Client: Which surface of the target does this binder cover?

Consultant: A largely hydrophobic patch of helices and neighboring loops, bordered by charged residues, on a winged helix-turn-helix domain-containing protein from Paenibacillus. The binder is a three-helix minibinder of 78 residues. Its complexes with the target are computer models, so every structure and outcome here is predicted rather than measured.

Client: Here is the target sequence: MLYALSDPVRLSIAAEISRLGECTCGGIDANVVKSTMSHHVRTMREAGVVQVRVQGTQRFLSIRSADLEERFPGLLSSILNAYAGSDAHSSNVL

And here is the starting binder: SPEKEFLKKRIRELEEKADEVVKRLAEKLKMSPESVEELESAFSSAIRRAEEALKKSPEEAESYIRELKALLDFFFGQ

The two are predicted to dock like this:
Amino acid sequence: MLYALSDPVRLSIAAEISRLGECTCGGIDANVVKSTMSHHVRTMREAGVVQVRVQGTQRFLSIRSADLEERFPGLLSSILNAYAGSDAHSSNVL
Amino acid sequence: SPEKEFLKKRIRELEEKADEVVKRLAEKLKMSPESVEELESAFSSAIRRAEEALKKSPEEAESYIRELKALLDFFFGQ
């Protein structure tokens, strides 16, 4: 059984967090069809892509850009740039 | 050493997976040749870092292997 080997939902979430710099789960504008946001965030944390800062009752998400760039220069940015230029990103030219 | 050879095998397996992932991303996202080249270069650099870490110690190589596998599984698994 072959699942989609690239799931644009996770890419879109990562790209949105990266664009915002830091955000709450509610602030993420991703094209999520039936998946829960908290599941994707947990998976991203476990993979070392996202970190969470707690302030009061709020949880702020950010990409571990400095850590990932130190370990794998250019890797995360190449993935996110590929997504930003794709049809899956649905960028509109007005 | 046997440990070093085992880790070399794991690194080659990650390289093969990364090559497959790049091909599938290029198709799915309809990537430009420039974007494909950039992504290929980034993965190649990541593999070389794991190889260089292995020259220093098996533990350091394992750290790179684990982290790169987690990224590949996260973005391109399931």

Each variant is compared with the working design, the best binder up to that point. What does A42V do?

Consultant: It comes out behind in the prediction. Binder Ala42, on helix 2, rests against target Leu75. Valine keeps that contact and also reaches target Gly74 and Ser78, but touching more surface does not help. Its branched side chain may be too bulky here, and it suits a helix less well than alanine.

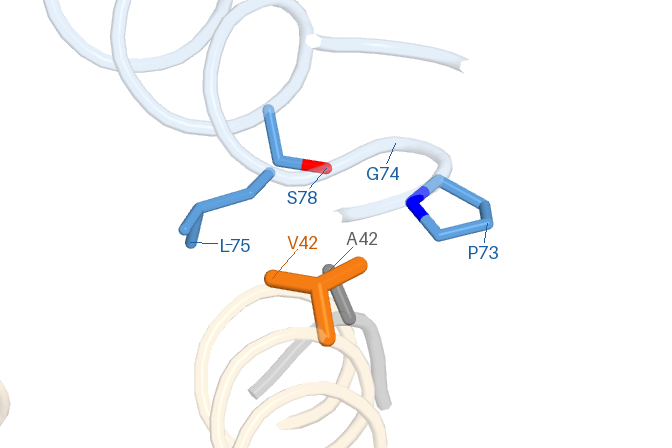
A42V beside target Gly74, Leu75 and Ser78, with the old side chain gray, the new one orange and target residues blue. The close-ups each come from a single predicted structure, whose polar contacts are dashed; the text counts only contacts that most of the models share.

Client: How about L25F+L29V+L71Q?

Consultant: That variant is computed to be strongly unfavorable. On binder helix 1, Phe25 reaches target Leu11 and Ile79, but Val29 keeps only target Tyr83, giving up Ala82 and Ser86. On helix 3, Gln71 abandons leucine's hydrophobic contacts with target Leu68 and Phe72 and hydrogen-bonds to the backbone of target Leu2. The whole binder shifts, and no single mutation can be blamed.

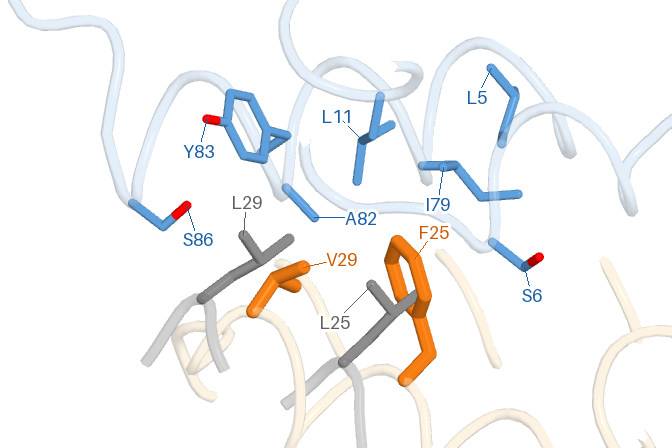
L29V and L25F with target Leu11, Ile79, Ala82, Tyr83 and Ser86.

Client: What happens with L25S+Y64W+F76W?

Consultant: The prediction puts it behind. Binder Trp64 lies against target Arg71 and Phe72 as tyrosine does, and Trp76 adds target Leu5 to its contact with Ile79. Ser25, however, loses leucine's light touch on the target, and binder Leu29 parts from target Tyr83. The losses along helix 1 may outweigh whatever the larger rings offer.

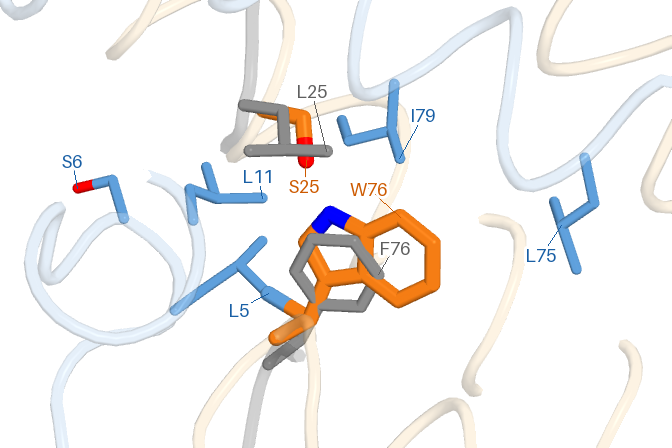
F76W and L25S near target Leu5, Ser6, Leu11 and Ile79.

Client: And E20H?

Consultant: It comes out about level in the prediction and is not kept. Neither glutamate nor histidine at this helix 1 position holds a lasting contact with the target, which probably explains the indifference.

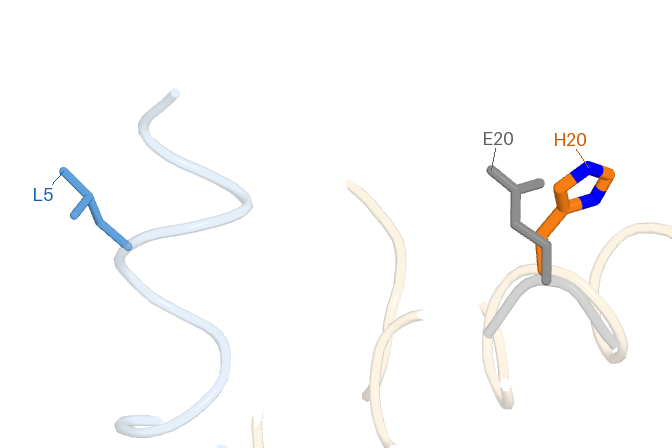
E20H with target Leu5.

Client: Does R24N change anything?

Consultant: It is computed to be roughly neutral, so the working design stands. Binder Arg24, on helix 1, only grazes target Leu5 and Ser6, and the shorter asparagine gives that up at no evident cost.

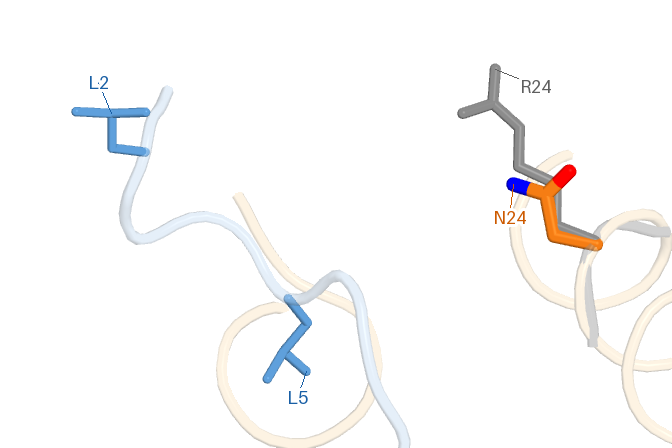
R24N with target Leu2 and Leu5.

Client: What about F74K?

Consultant: It falls far behind in the prediction. Binder Phe74, near the end of helix 3, nestles among target Arg10, Thr43, Met44, Ala47 and Val49, while its backbone hydrogen-bonds to Arg10. Lysine trades all of this for a contact with target Ser6, and the binder moves. A flexible, charged side chain seems a poor substitute for a ring in this mostly nonpolar pocket.

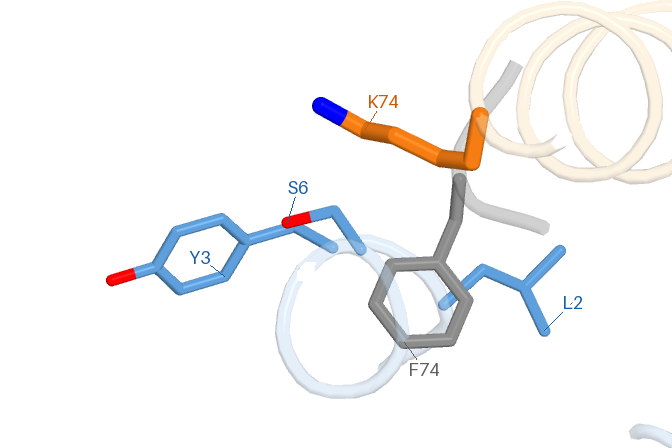
F74K near target Leu2, Tyr3 and Ser6, with the old binder overlaid on the new pose.

Client: How does M31V+E38S+A46W fare?

Consultant: It is computed to be very unfavorable. In the working design, binder Met31, Glu38 and Ala46 meet target Ala82, Ser78 and Phe72, respectively. The variant cannot be placed reliably on the target, so there are no new contacts to interpret. Tryptophan might overcrowd the space beside target Phe72, but that is a guess.

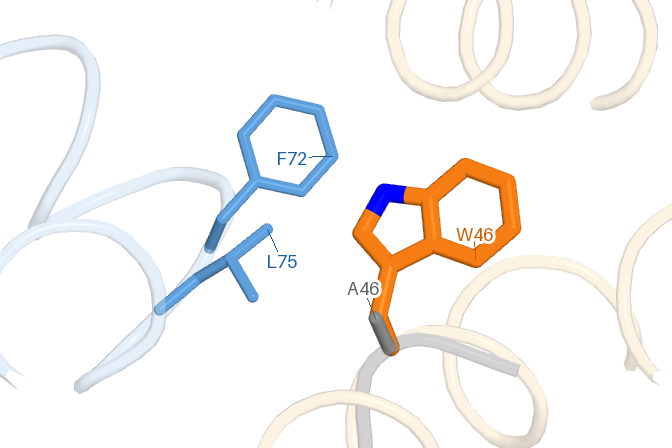
A46W with target Phe72 and Leu75.

Client: What does L25R do by itself?

Consultant: It comes out behind in the prediction. Binder Leu25 brushes target Ser6 and Leu11, and arginine brushes only Leu11. Nearby, binder Leu29 loses target Ala82 and Tyr83, and binder Lys30 loses its salt bridge to target Asp87. A charge beside the hydrophobic patch may unsettle this end of helix 1.

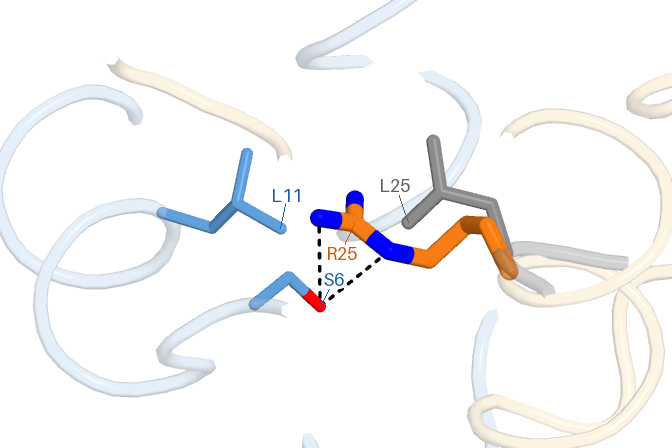
L25R beside target Ser6 and Leu11.

Client: And Y64Q?

Consultant: The computed effect is unfavorable. Binder Tyr64, on helix 3, lies against target Arg71 and Phe72, whereas glutamine holds neither. The hydrogen bond from binder Ser63 to target Arg71 also disappears. An aromatic ring probably offers these target side chains a broad face that glutamine cannot supply.

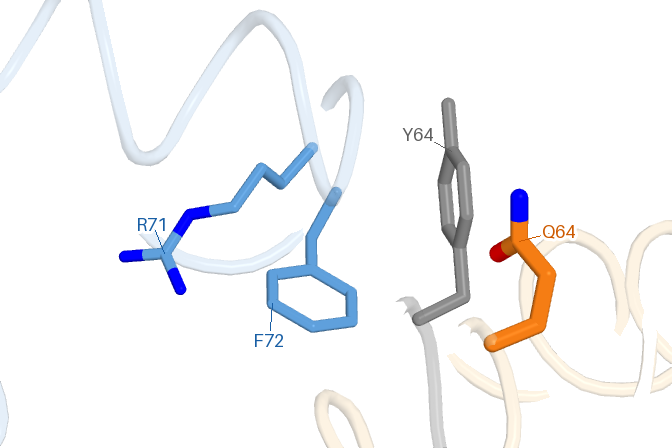
Y64Q beside target Arg71 and Phe72.

Client: What comes of K30Y+S63R+A70L?

Consultant: This variant trails the working design in the prediction. Binder Tyr30, in a loop, cannot form lysine's salt bridge to target Asp87. Binder Arg63 replaces a hydrogen bond to target Arg71 with a close approach of positive charges, while Leu70, like alanine, only skims target Ala47. Either electrostatic change could contribute.

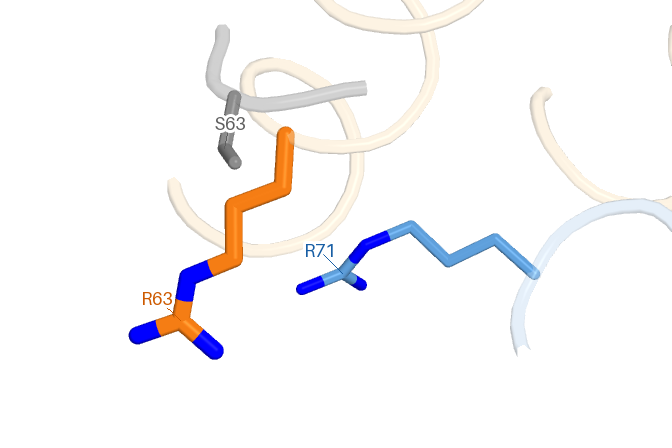
S63R beside target Arg71.

Client: How about L39I?

Consultant: It comes out ahead in the prediction and joins the working design. Binder Leu39, on helix 2, contacts target Ser78. Isoleucine keeps that and adds target Ile79, which binder Leu25 now meets as well. Moving the side chain's branch point appears to fit the same nonpolar volume more snugly against this target helix.

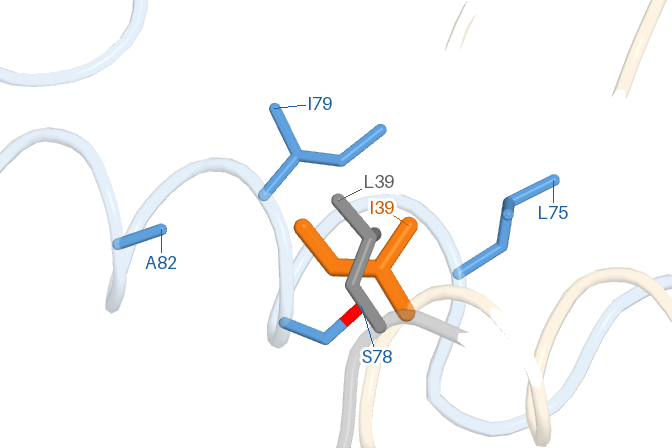
L39I with target Leu75, Ser78, Ile79 and Ala82.

Client: With Ile39 in place, what does M31F do?

Consultant: The prediction is about even, so methionine stays. In the binder's loop after helix 1, phenylalanine keeps the contact with target Ala82 and adds Ser86. Binder Ser35 also gains target Ala82, but binder Leu25 loses target Ile79, so the changes may cancel.

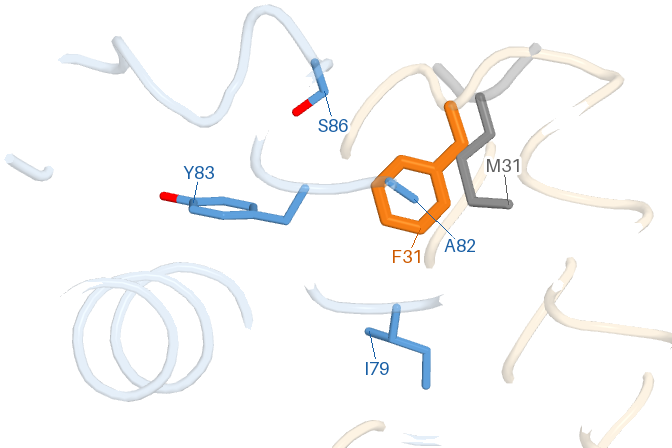
M31F near target Ile79, Ala82, Tyr83 and Ser86.

Client: And S45R?

Consultant: It is computed to make little difference and is not carried forward. Binder Ser45, on helix 2, has no persistent target partner, while arginine lies along target Pro73 and hydrogen-bonds to its backbone. The contacts do not explain why this brings no gain.

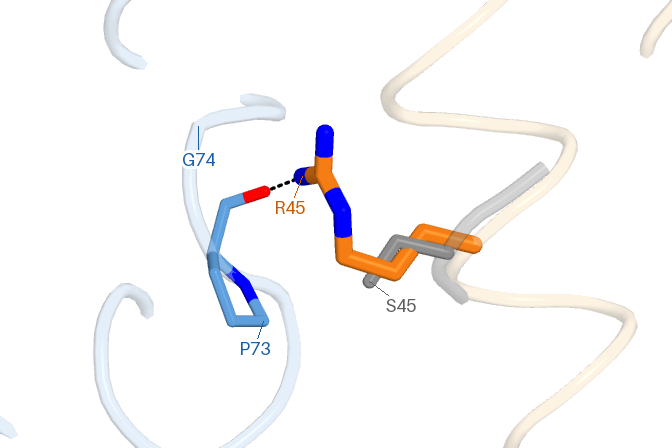
S45R beside target Pro73 and Gly74.

Client: What about L71I?

Consultant: That mutation is computed to be unfavorable. Binder Leu71 touches target Leu68 and Phe72. Isoleucine keeps Phe72 but exchanges Leu68 for target Leu75, and binder Leu25 slips off target Ile79. The swap that helps at position 39 hurts here, suggesting that local shape matters as well as hydrophobicity.

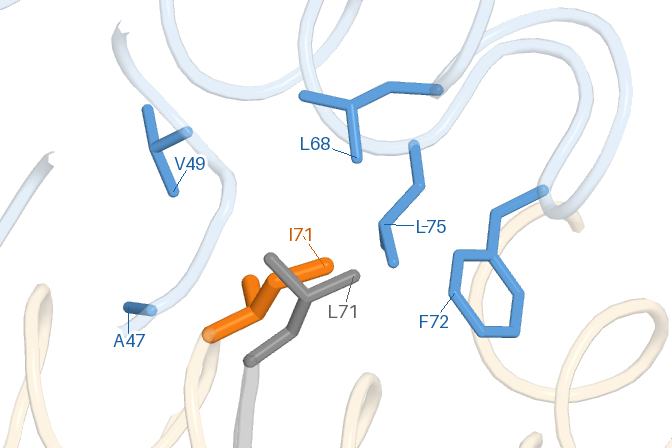
L71I among target Leu68, Phe72 and Leu75.

Client: How does E38N+F76R+G77P turn out?

Consultant: It is computed to be favorable, and all three mutations enter the working design alongside L39I. In the binder's tail, Phe76 has no stable target contact by this stage, whereas Arg76 hydrogen-bonds through its backbone to target Arg10. Binder Phe75 also gains target Leu75. Asn38 touches target Ser78 more lightly than glutamate does, and Pro77 makes no lasting contact. Proline in place of flexible glycine may steady the tail, but no variant separates the three effects.

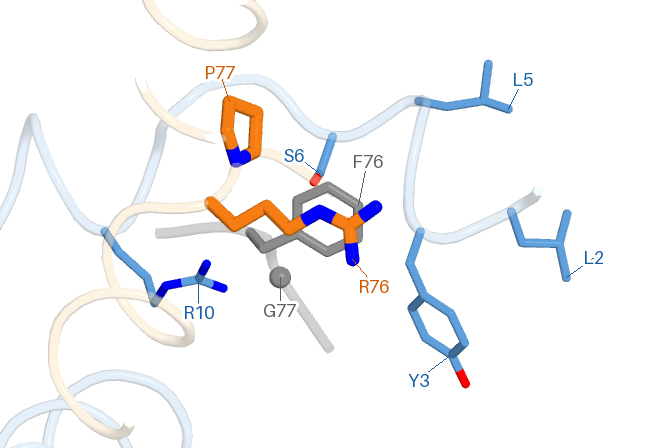
F76R and G77P near target Leu5, Ser6 and Arg10.

Client: What happens with Y64F+F74Y+F75M?

Consultant: It lands far behind in the prediction. Binder Phe64 and Tyr74 preserve the existing contacts, and Tyr74 even adds a hydrogen bond to the backbone of target Arg10. But binder Phe75 spans target Leu11, Leu75, Leu76 and Ile79, and methionine retains only Ile79. Losing that ring is the likeliest cause, though the other mutations may contribute.

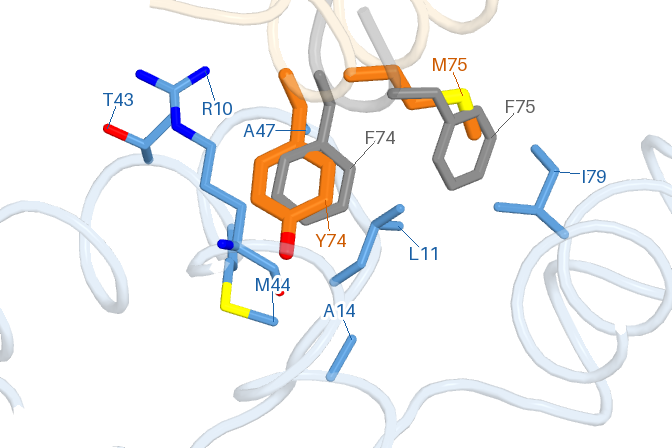
F74Y and F75M with target Arg10, Leu11, Met44, Ala47 and Ile79.

Client: And A42S?

Consultant: The prediction places it behind. Binder Ala42 now sits against target Gly74 and Leu75, whereas serine makes only glancing contacts. Binder Arg49 also loses its hydrogen bond to the backbone of target Glu70. Taken with A42V, this suggests a site suited to a side chain that is small, nonpolar and comfortable in a helix.

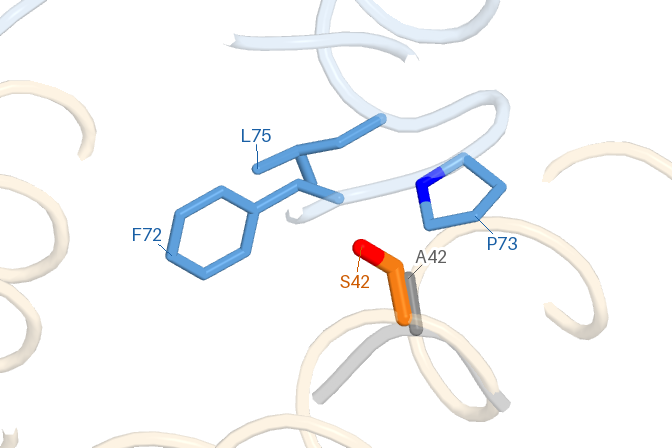
A42S near target Phe72, Pro73 and Leu75, with the old binder overlaid on the new pose.

Client: What does S63R+F74T+Q78F do?

Consultant: It is computed to be heavily unfavorable. Binder Thr74 touches target Leu5 instead of filling phenylalanine's pocket, and its backbone bond to target Arg10 is gone. Binder Arg63 again brings a positive charge close to target Arg71. Binder Phe78 gains target Leu11, evidently without making up the difference. The emptied pocket echoes F74K, although here the blame cannot be apportioned.

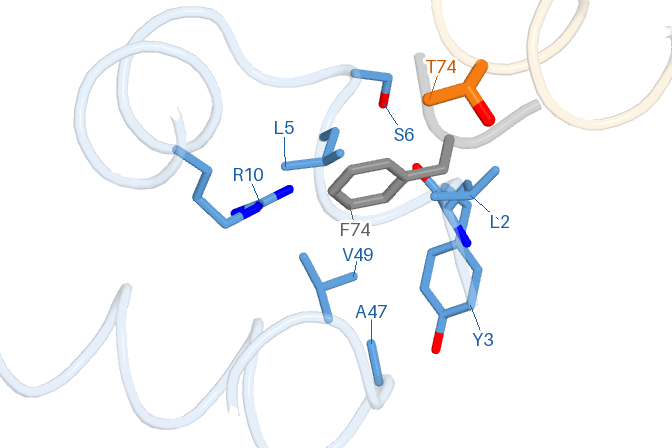
F74T with target Leu5, Arg10, Ala47 and Val49.

Client: How about E67G?

Consultant: It comes out behind in the prediction. Binder Glu67, on helix 3, forms a salt bridge with target Arg71 and leans on target Phe72. Glycine loses the bridge and scarcely reaches the ring. The missing charge pair probably matters, and glycine may also loosen the helix.

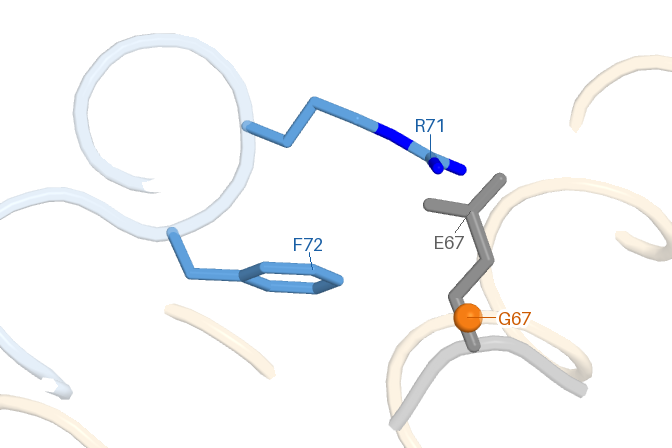
E67G beside target Arg71 and Phe72.

Client: Which design is best overall?

Consultant: The one carrying E38N+L39I+F76R+G77P. It comes out ahead of the starting binder in the prediction, and its interface is modeled with confidence. Its sequence is: SPEKEFLKKRIRELEEKADEVVKRLAEKLKMSPESVENIESAFSSAIRRAEEALKKSPEEAESYIRELKALLDFFRPQ

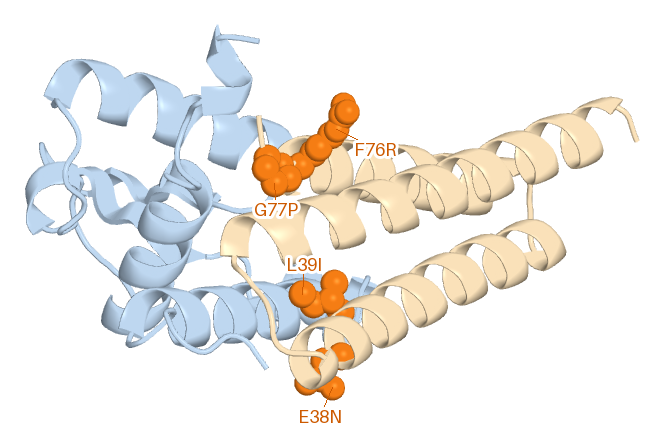
The whole final complex, with the target pale blue, the binder pale orange and the side chains of E38N, L39I, F76R and G77P as orange spheres.

Client: So what does this target want from a binder?

Consultant: The predictions favor a hydrophobic center supplied by binder helix 3. There, Phe74 fills the pocket formed by target Arg10, Met44, Ala47 and Val49, Phe75 spans target Leu11, Leu75, Leu76 and Ile79, and Leu71 meets target Leu68 and Phe72. Around target Arg71, they favor an aromatic ring at binder position 64, glutamate at 67 and, less certainly, a small hydrogen-bonding residue at 63.

On binder helix 2, the preference is for alanine at 42, against target Gly74 and Leu75, and isoleucine at 39, against target Ser78 and Ile79. Leucines at binder positions 25 and 29 extend the nonpolar face. The Arg76 and Pro77 tail, with its backbone bond to target Arg10, is favored as a package with Asn38, while the mutations at binder positions 20, 24, 31 and 45 make little predicted difference.

The predictions argue against removing the binder's rings at 74 or 64, and probably 75, putting a larger or polar residue at 42, and placing a positive charge at 25 or, apparently, next to target Arg71. They favor side chains that match the local shape and charge over those that simply touch more of the target.